The target is a dynein light chain from Alveolata.

Target sequence: MTERNVTWVVCEMDQDMKNDVEQQVNRAIDQKETEKEISEYIKSFFDKKYSPNWHCVVGKHFASYVTYTSKHYIFFYIGQMAILLYKL

Starting nanobody, numbered sequentially along the chain: EVQLAESGGGLVEPGGSLRLSCAASGRTFGIIFMGWGRQAPGKQRELVATILSSGKIIYVDSVKGRFTISRDNAKNTVYLQMNSLKPEDTAVYYCNALTRLGDDLLEYSWGQGTQVTVSS

This is the structural model for those sequences.
């Protein structure tokens, strides 16, 4: 199992969505090598299961200024990597 | 929008101490977290310390026991007390924050940075 140092910074999501985020982040990291691939993997899952349009940003250095659909926003760290996922 | 202003950097000898400050100013409905990252020349930015709204504090392993993050909520200011400084701590130190600007509007941002140089 990949080491999981997840820090949930903000979770404005239903518990079932949060459970999916945790699962899909772990799968993405196990299968993908780049930040781009990880973001694509996560976005694609959420678009299919929870309908579009989701947006995912993965990186160590970025800024964001976003609006989102109520209860469809999560920001967390896994190790040194920040992950932002939200739906418009 | 929120502006983040770092201060307190400088040149210090190995084993020395510095205290960094970052003040958040501007209109906000709340600051969800504040923290510090750093970037040494030729390296990617790394998280150093974060203080969450819950009060939970996270440090990267290389600074545990030497650095202390704290927050003054009345001033919207976060501090980083850096003790037992080593040459490998040399970097530009950046403040970051996640802030609420509206019901469904969040801003994640970084300050301009303050240089810390540890050398004999």
């Amino acid at each position: 199992m990949t080491e999981r140092n997840v820090t949930w910074v903000v979770c404005e999501m239903d518990q079932d969505m949060k459970n999916d985020v945790e699962q899909q982040v772990n799968r993405a990291i196990d299968q993908k090598e780049t930040e781009k691939e990880i973001s694509e993997y996560i976005k694609s899952f959420f678009d299919k299961k929870y309908s579009p349009n989701w947006h995912c940003v993965v990186g160590k250095h970025f800024a964001s200024y976003v609006t989102y659909t109520s209860k469809h926003y999560i920001f967390f760290y896994i190790g040194q990597m920040a992950i932002l996922l939200y739906k418009l | 929008e929120v502006q983040l202003a770092e201060s307190g950097g400088g040149l210090v000898e190995p084993g020395g101490s510095l205290r960094l400050s970052c003040a958040a100013s501007g209109r906000t409905f709340g600051i969800i977290f504040m923290g510090w990252g750093r970037q040494a020349p030729g390296k990617q930015r790394e998280l150093v310390a974060t203080i969450l709204s819950s009060g939970k504090i996270i440090y990267v392993d290389s600074v545990k026991g030497r650095f202390t993050i704290s927050r003054d909520n009345a001033k919207n200011t976060v501090y980083l007390q850096m003790n037992s400084l080593k040459p490998e701590d040399t970097a530009v130190y950046y403040c970051n924050a996640l802030t609420r600007l509206g019901d469904d509007l969040l801003e994640y941002s970084w300050g301009q940075g303050t240089q810390v140089t540890v050398s004999s």

All structures and binding changes here are computational predictions, not measurements.

## Leu106Val

Q: Leu106, in the binder's CDR3 loop, packs against the target's Tyr68 and Tyr73 and hydrogen-bonds backbone to backbone with its Val66. What does Leu106Val do?

A: The mutant scores below the starting design. Valine keeps those contacts, but the binder's Leu105 loses its packing on the target's Val66. The shorter, branched side chain may shift this stretch of the loop.

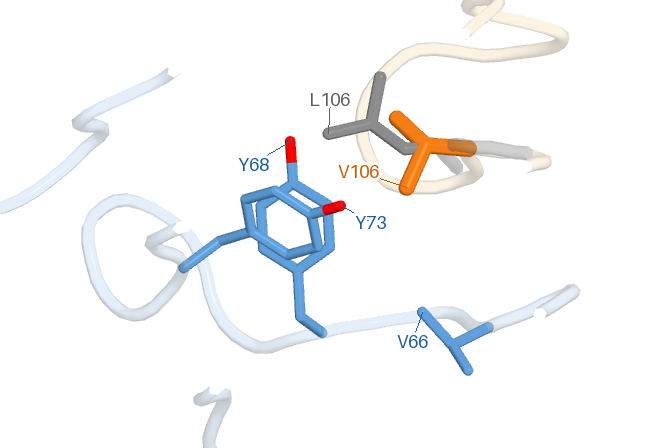
Leu106Val beside the target's Val66, Tyr68 and Tyr73, with the old side chain gray, the new one orange and target residues blue. In every panel, a dashed line is a polar contact in that particular model; the text counts only contacts that most of the models share.

## Leu101Val

Q: Leu101, also in CDR3, rests on the target's Tyr65. How does the same swap fare here, as Leu101Val?

A: Predicted binding is about the same. Valine still reaches Tyr65, so a smaller hydrophobic group seems sufficient. The starting design remains the best so far.

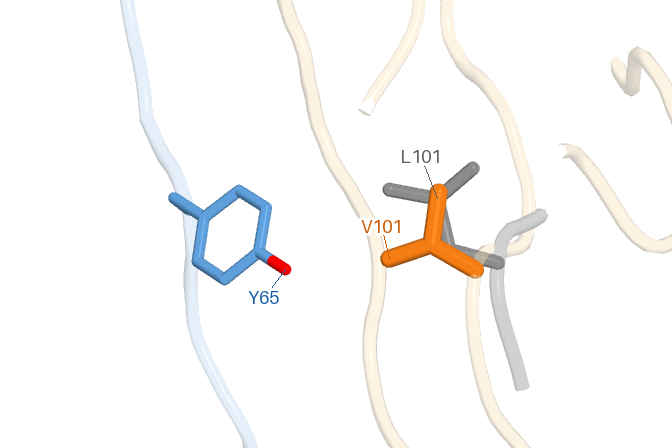
Leu101Val with the target's Tyr65.

## Leu105Asn

Q: The binder's Leu105 lies against the target's Tyr65, Val66 and Thr67. What happens with Leu105Asn?

A: It is predicted to weaken binding greatly. Asparagine only grazes those residues and Tyr68. It is close to leucine in size, but its polar amide is probably a poor substitute for hydrocarbon on this surface.

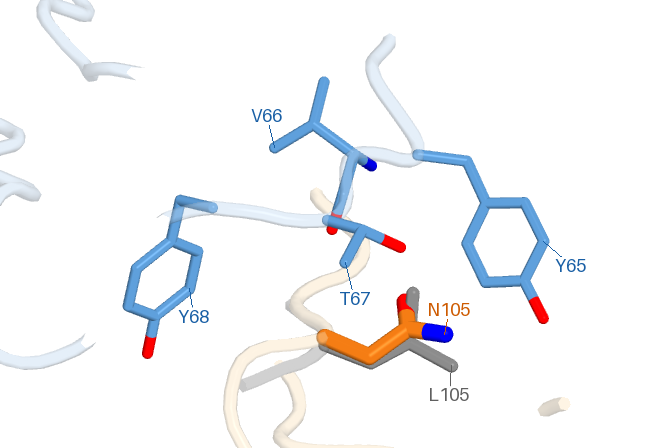
Leu105Asn with the target's Tyr65, Val66, Thr67 and Tyr68.

## Tyr108Phe

Q: Tyr108 in CDR3 packs against the target's Phe62 and Phe75, makes a backbone hydrogen bond with its Ser64 and hydrogen-bonds to its Tyr77. What does removing the hydroxyl, with Tyr108Phe, do?

A: This mutant is a far poorer predicted binder. The packing and backbone bond survive, but the bond to Tyr77 is gone, which suggests that the hydroxyl matters in this design.

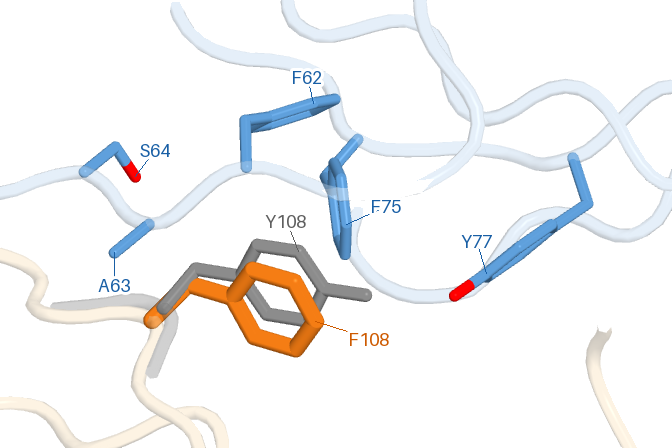
Tyr108Phe among the target's Phe62, Ala63, Ser64, Phe75 and Tyr77.

## Arg100Met

Q: Arg100 in CDR3 forms a salt bridge with the target's Glu12 and a hydrogen bond with its Tyr68. How does Arg100Met compare?

A: It scores far below the best design so far, and the model cannot place it on the target with confidence. Methionine is long and flexible but uncharged, so the likely cost is the loss of arginine's polar interactions.

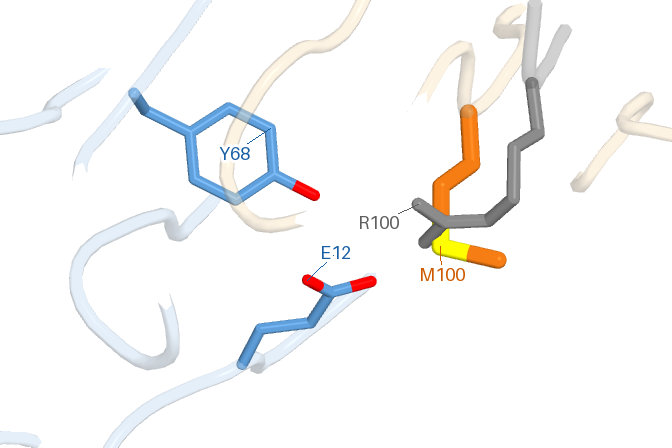
Arg100Met laid onto the earlier design's pose, near the target's Glu12 and Tyr68.

## Tyr108Arg

Q: The binder's Tyr108 sits against the target's aromatic Phe62 and Phe75. Can Tyr108Arg serve there?

A: Predicted binding is much weaker, with no reliable docked structure. Arginine can donate hydrogen bonds, but it would probably bring an unpaired charge into a largely nonpolar site.

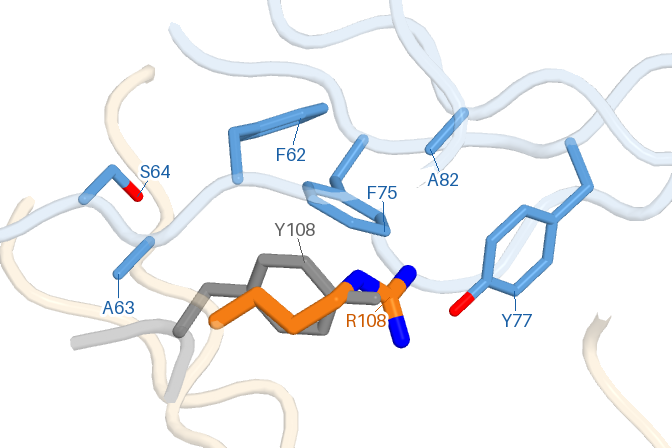
Tyr108Arg laid onto the earlier design's pose, among the target's Phe62, Ala63, Ser64, Phe75, Tyr77 and Ala82.

## Leu52Thr

Q: In CDR2, Leu52 packs against Val9 on a strand of the target. What is the effect of Leu52Thr?

A: The mutant is a poorer predicted binder, and threonine hardly reaches Val9. Elsewhere, the binder's Phe33 gains packing on the target's Val10, while its Thr50 and Lys56 gain hydrogen bonds to the target's Tyr77 and Trp8 backbone, respectively. The binder's Tyr108 loses its bond to Tyr77. The gains apparently do not offset the losses.

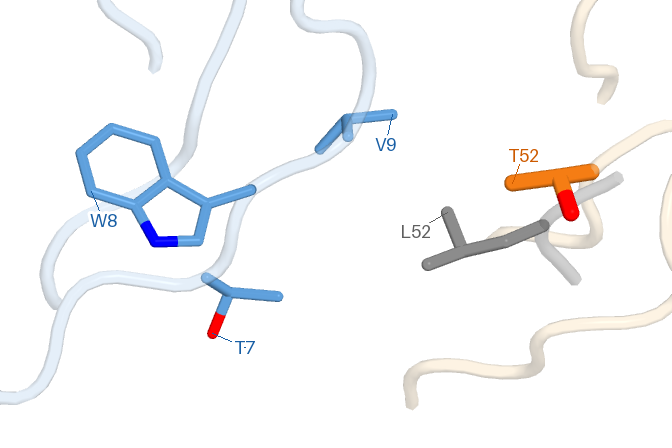
Leu52Thr beside the target's Thr7, Trp8 and Val9.

## Leu105Asp

Q: What if the binder's Leu105, which covers the target's Tyr65, Val66 and Thr67, takes on a charge through Leu105Asp?

A: The mutant falls far below the best design so far, and its placement is uncertain. Together with the asparagine result, this suggests that the patch prefers a hydrophobic partner. A carboxylate is especially costly to remove from water.

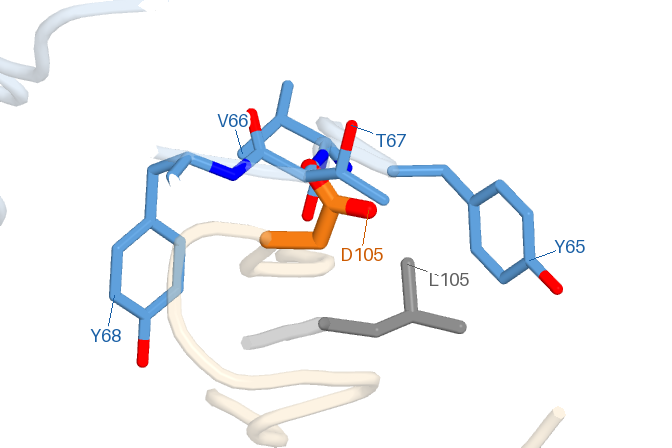
Leu105Asp laid onto the earlier design's pose, by the target's Tyr65, Val66, Thr67 and Tyr68.

## Tyr108Asp

Q: Tyr108Asp puts a short acid in place of the binder ring that touches the target's Phe62, Phe75 and Tyr77. How does it score?

A: It scores far lower, and no trustworthy complex emerges. Aspartate is probably too short to reach Tyr77, and its charge is ill suited to the phenylalanines.

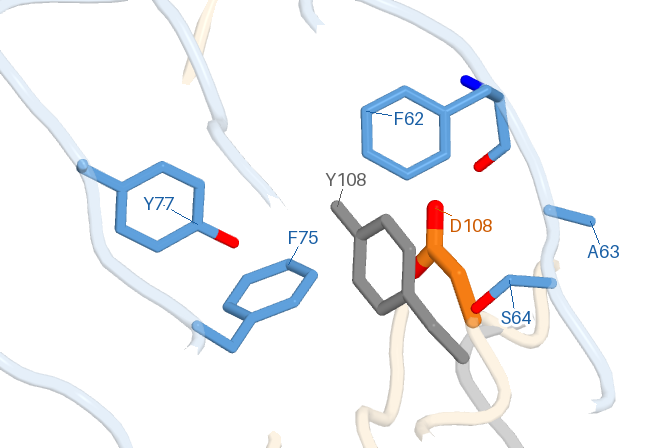
Tyr108Asp laid onto the earlier design's pose, among the target's Phe62, Ala63, Ser64, Phe75 and Tyr77.

## Tyr108Trp

Q: The binder's Tyr108 offers a ring to the target's Phe62 and Phe75 and a polar tip to its Tyr77. What about Tyr108Trp, which also has a ring and a hydrogen-bond donor?

A: The change is predicted to weaken binding sharply, leaving the docking in doubt. Tryptophan is wider and carries its donor in a different place, so it may not fit the site as tyrosine does.

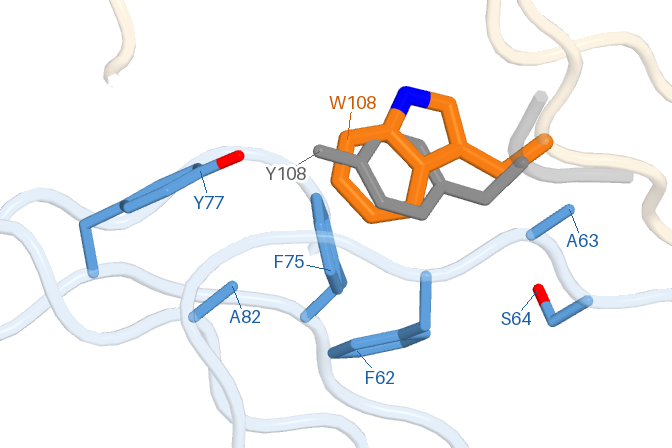
Tyr108Trp among the target's Phe62, Ala63, Ser64, Phe75, Tyr77 and Ala82.

## Asp103Ala

Q: Asp103 in CDR3 only brushes the target's Tyr68. What does Asp103Ala do?

A: It gives a much poorer predicted binder. Alanine has the same marginal contact, so the contacts do not explain the drop. Aspartate might help hold the loop's shape.

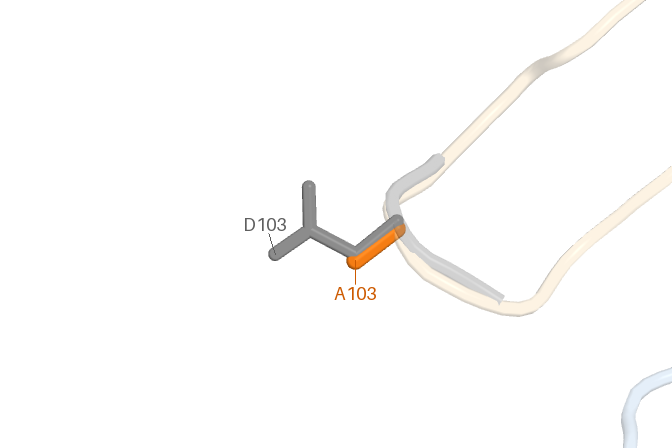
Asp103Ala, with no target residue close enough to be drawn.

## Tyr108Thr

Q: The binder's Tyr108 spans the target's Phe62, Phe75 and Tyr77. How does Tyr108Thr, with a hydroxyl but no ring, compare?

A: This mutant scores well below the best design so far, and the model settles on no convincing arrangement. Threonine's hydroxyl sits close to the backbone, probably out of reach of Tyr77, and little side chain remains for packing.

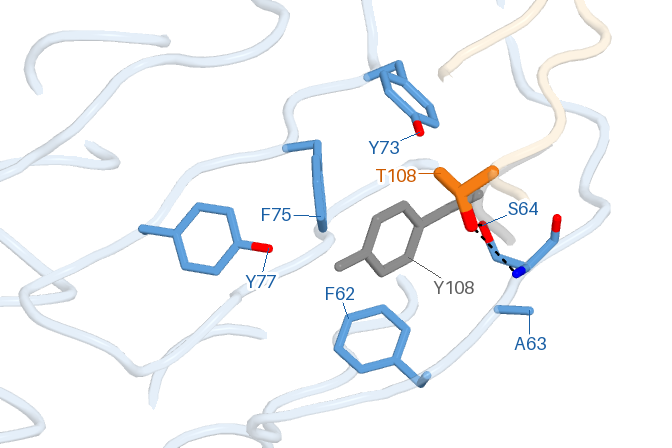
Tyr108Thr among the target's Phe62, Ala63, Ser64, Tyr73, Phe75 and Tyr77.

## Tyr108Leu

Q: Tyr108Leu gives the target's Phe62 and Phe75 a purely hydrophobic neighbour in place of the binder's tyrosine. What is the result?

A: Predicted binding is far weaker. Like phenylalanine, leucine keeps the packing and the backbone bond to the target's Ser64 but cannot bond to its Tyr77. The site seems to favor tyrosine's particular combination of shape and hydroxyl.

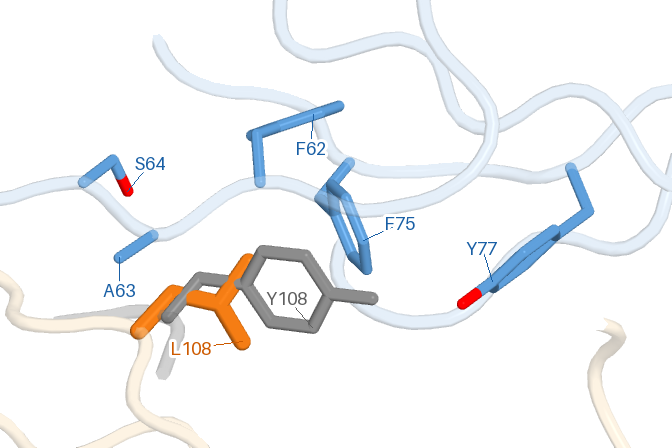
Tyr108Leu among the target's Phe62, Ala63, Ser64, Phe75 and Tyr77.

## Ile32Leu

Q: In CDR1, Ile32 packs against the target's Val10. What does moving its branch point, with Ile32Leu, do?

A: The mutant scores above the starting design and becomes the best design so far. Leucine keeps the Val10 contact, and the binder's Phe33 now touches Val10 too, so the loop may sit more snugly. The binder's Tyr108 loses its bond to the target's Tyr77, a sign that this bond alone may not explain the preference for tyrosine.

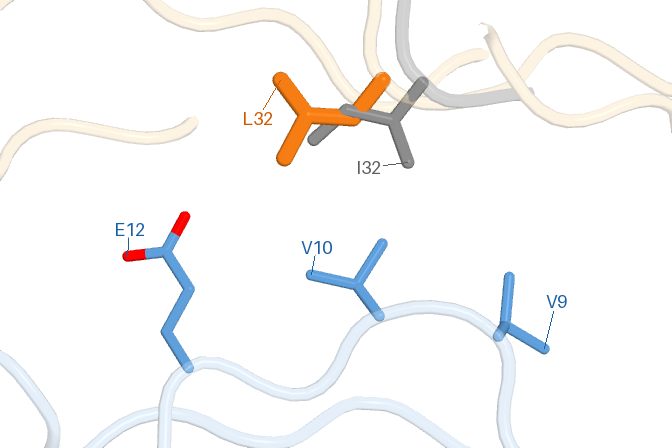
Ile32Leu beside the target's Val9, Val10 and Glu12.

## Phe33Met

Q: With Leu32 in place, the binder's Phe33 touches the target's Val9, Val10 and Phe75. How does adding Phe33Met fare?

A: It is predicted to strengthen binding, and both changes carry forward in the new best design so far. Methionine keeps only the Val9 contact. However, the binder's Leu98 now packs on the target's Phe75, and the target's Tyr77 gains packing from the binder's Thr50 and a hydrogen bond from its Asn96. A slimmer, flexible side chain may let these neighbours settle closer.

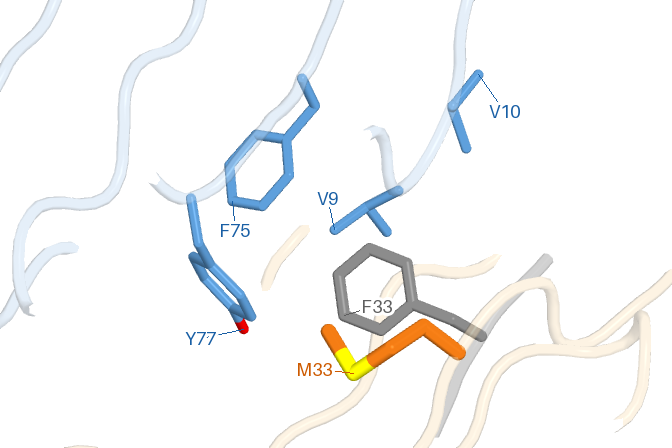
Phe33Met with the target's Val9, Val10, Phe75 and Tyr77.

## Arg100His

Q: The binder's Arg100 still pairs with the target's Glu12 and bonds to its Tyr68. What does Arg100His do in this background?

A: The mutant is a far poorer predicted binder than the best design so far. Histidine makes only glancing contact with either residue. It is shorter and mostly uncharged at neutral pH, so, as with methionine, the missing salt bridge and hydrogen bond are the likely cause.

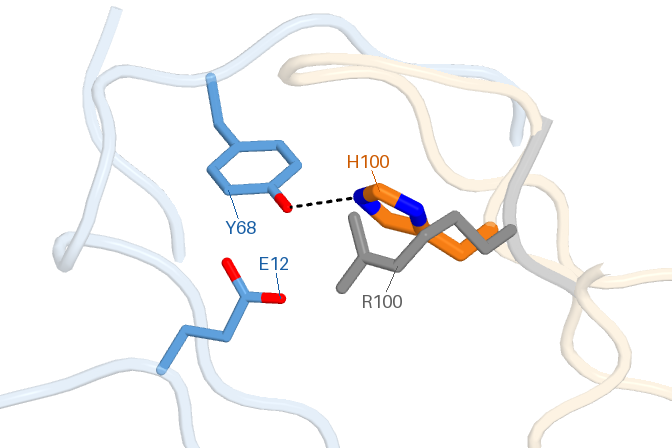
Arg100His near the target's Glu12 and Tyr68.

## Glu107Gln

Q: Glu107 in CDR3 lies against the target's Tyr65. What happens when Glu107Gln removes its charge?

A: The mutant scores about level with the best design so far and is not carried forward. Glutamine keeps the contact, suggesting that the charge matters little. The binder's Glu1 also reaches Tyr65, while its Thr50 and Leu105 lose packing on the target's Tyr77 and Val66, respectively.

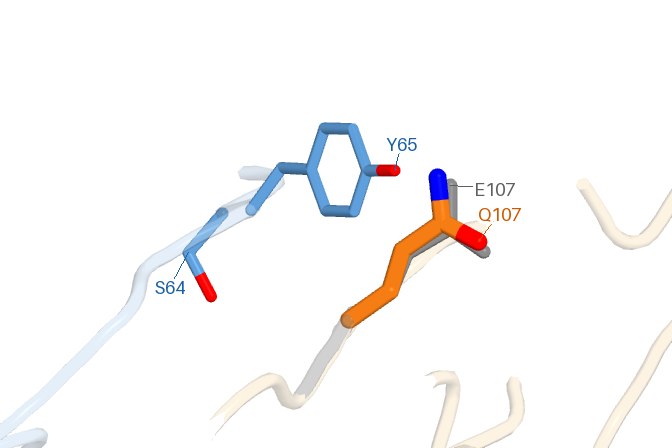
Glu107Gln beside the target's Ser64 and Tyr65.

## Ser109Gly

Q: Ser109 in CDR3 only skims the target's Ala63. What is the effect of Ser109Gly?

A: Predicted binding weakens greatly. Glycine skims Ala63 too, but contacts vanish elsewhere: the binder's Leu47 no longer packs on the target's Gln80, nor its Leu98 on the target's Phe75, and its Asn96 loses the bond to the target's Tyr77. Glycine's flexibility may loosen the base of the loop.

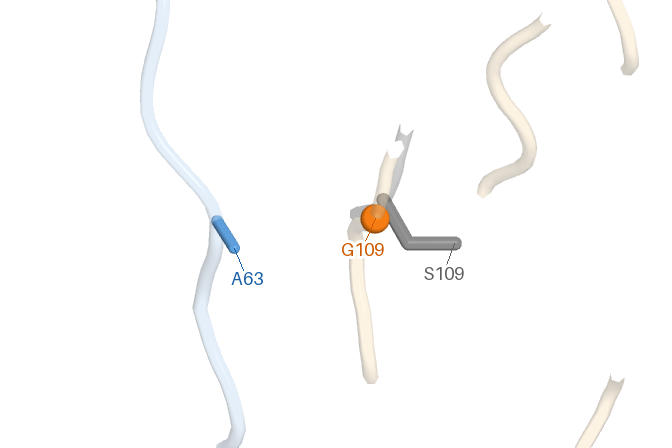
Ser109Gly near the target's Ala63.

## What this target wants

The best design overall carries Ile32Leu and Phe33Met. It scores far above the start, and its interface is predicted with confidence.

Final sequence: EVQLAESGGGLVEPGGSLRLSCAASGRTFGILMMGWGRQAPGKQRELVATILSSGKIIYVDSVKGRFTISRDNAKNTVYLQMNSLKPEDTAVYYCNALTRLGDDLLEYSWGQGTQVTVSS

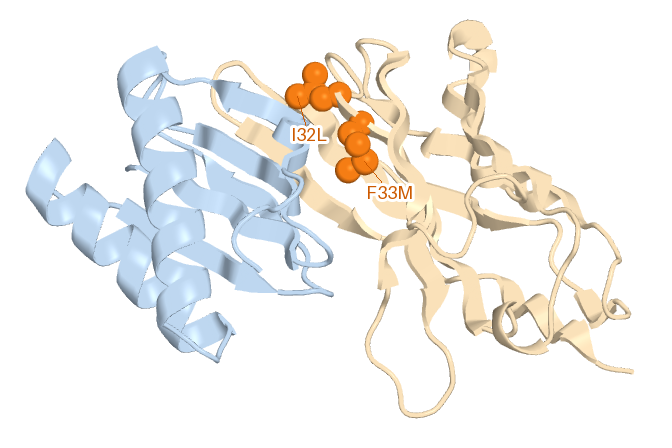
The whole final complex, with the target pale blue, the binder pale orange and the Leu32 and Met33 side chains as orange spheres.

The predictions favor a CDR3 that runs along the target's strand, with the binder's Asp104, Leu106 and Tyr108 making backbone hydrogen bonds to the target's Tyr68, Val66 and Ser64. Tyrosine outscores every replacement tried at binder position 108. In the final model it packs on the target's Phe62 and Phe75 and again bonds to its Tyr77. Binder position 100 favors arginine, long and positive, opposite the target's Glu12, and positions 105 and 106 favor leucine.

Against the target's Val9 and Val10, the predictions favor the binder's hydrophobic Leu32, Met33 and Leu52. The binder's framework residues Gln44, Arg45, Leu47 and Trp110 add contacts around the target's Lys60, His61 and Gln80, though none was varied. Binder positions 101 and 107 tolerate the conservative changes tried.

The predictions argue against polar or charged residues at binder position 105, uncharged ones at 100 and shorter ones at 52 or 106. They also favor keeping the binder's Asp103 and Ser109, which hardly contact the target yet prove costly to trim.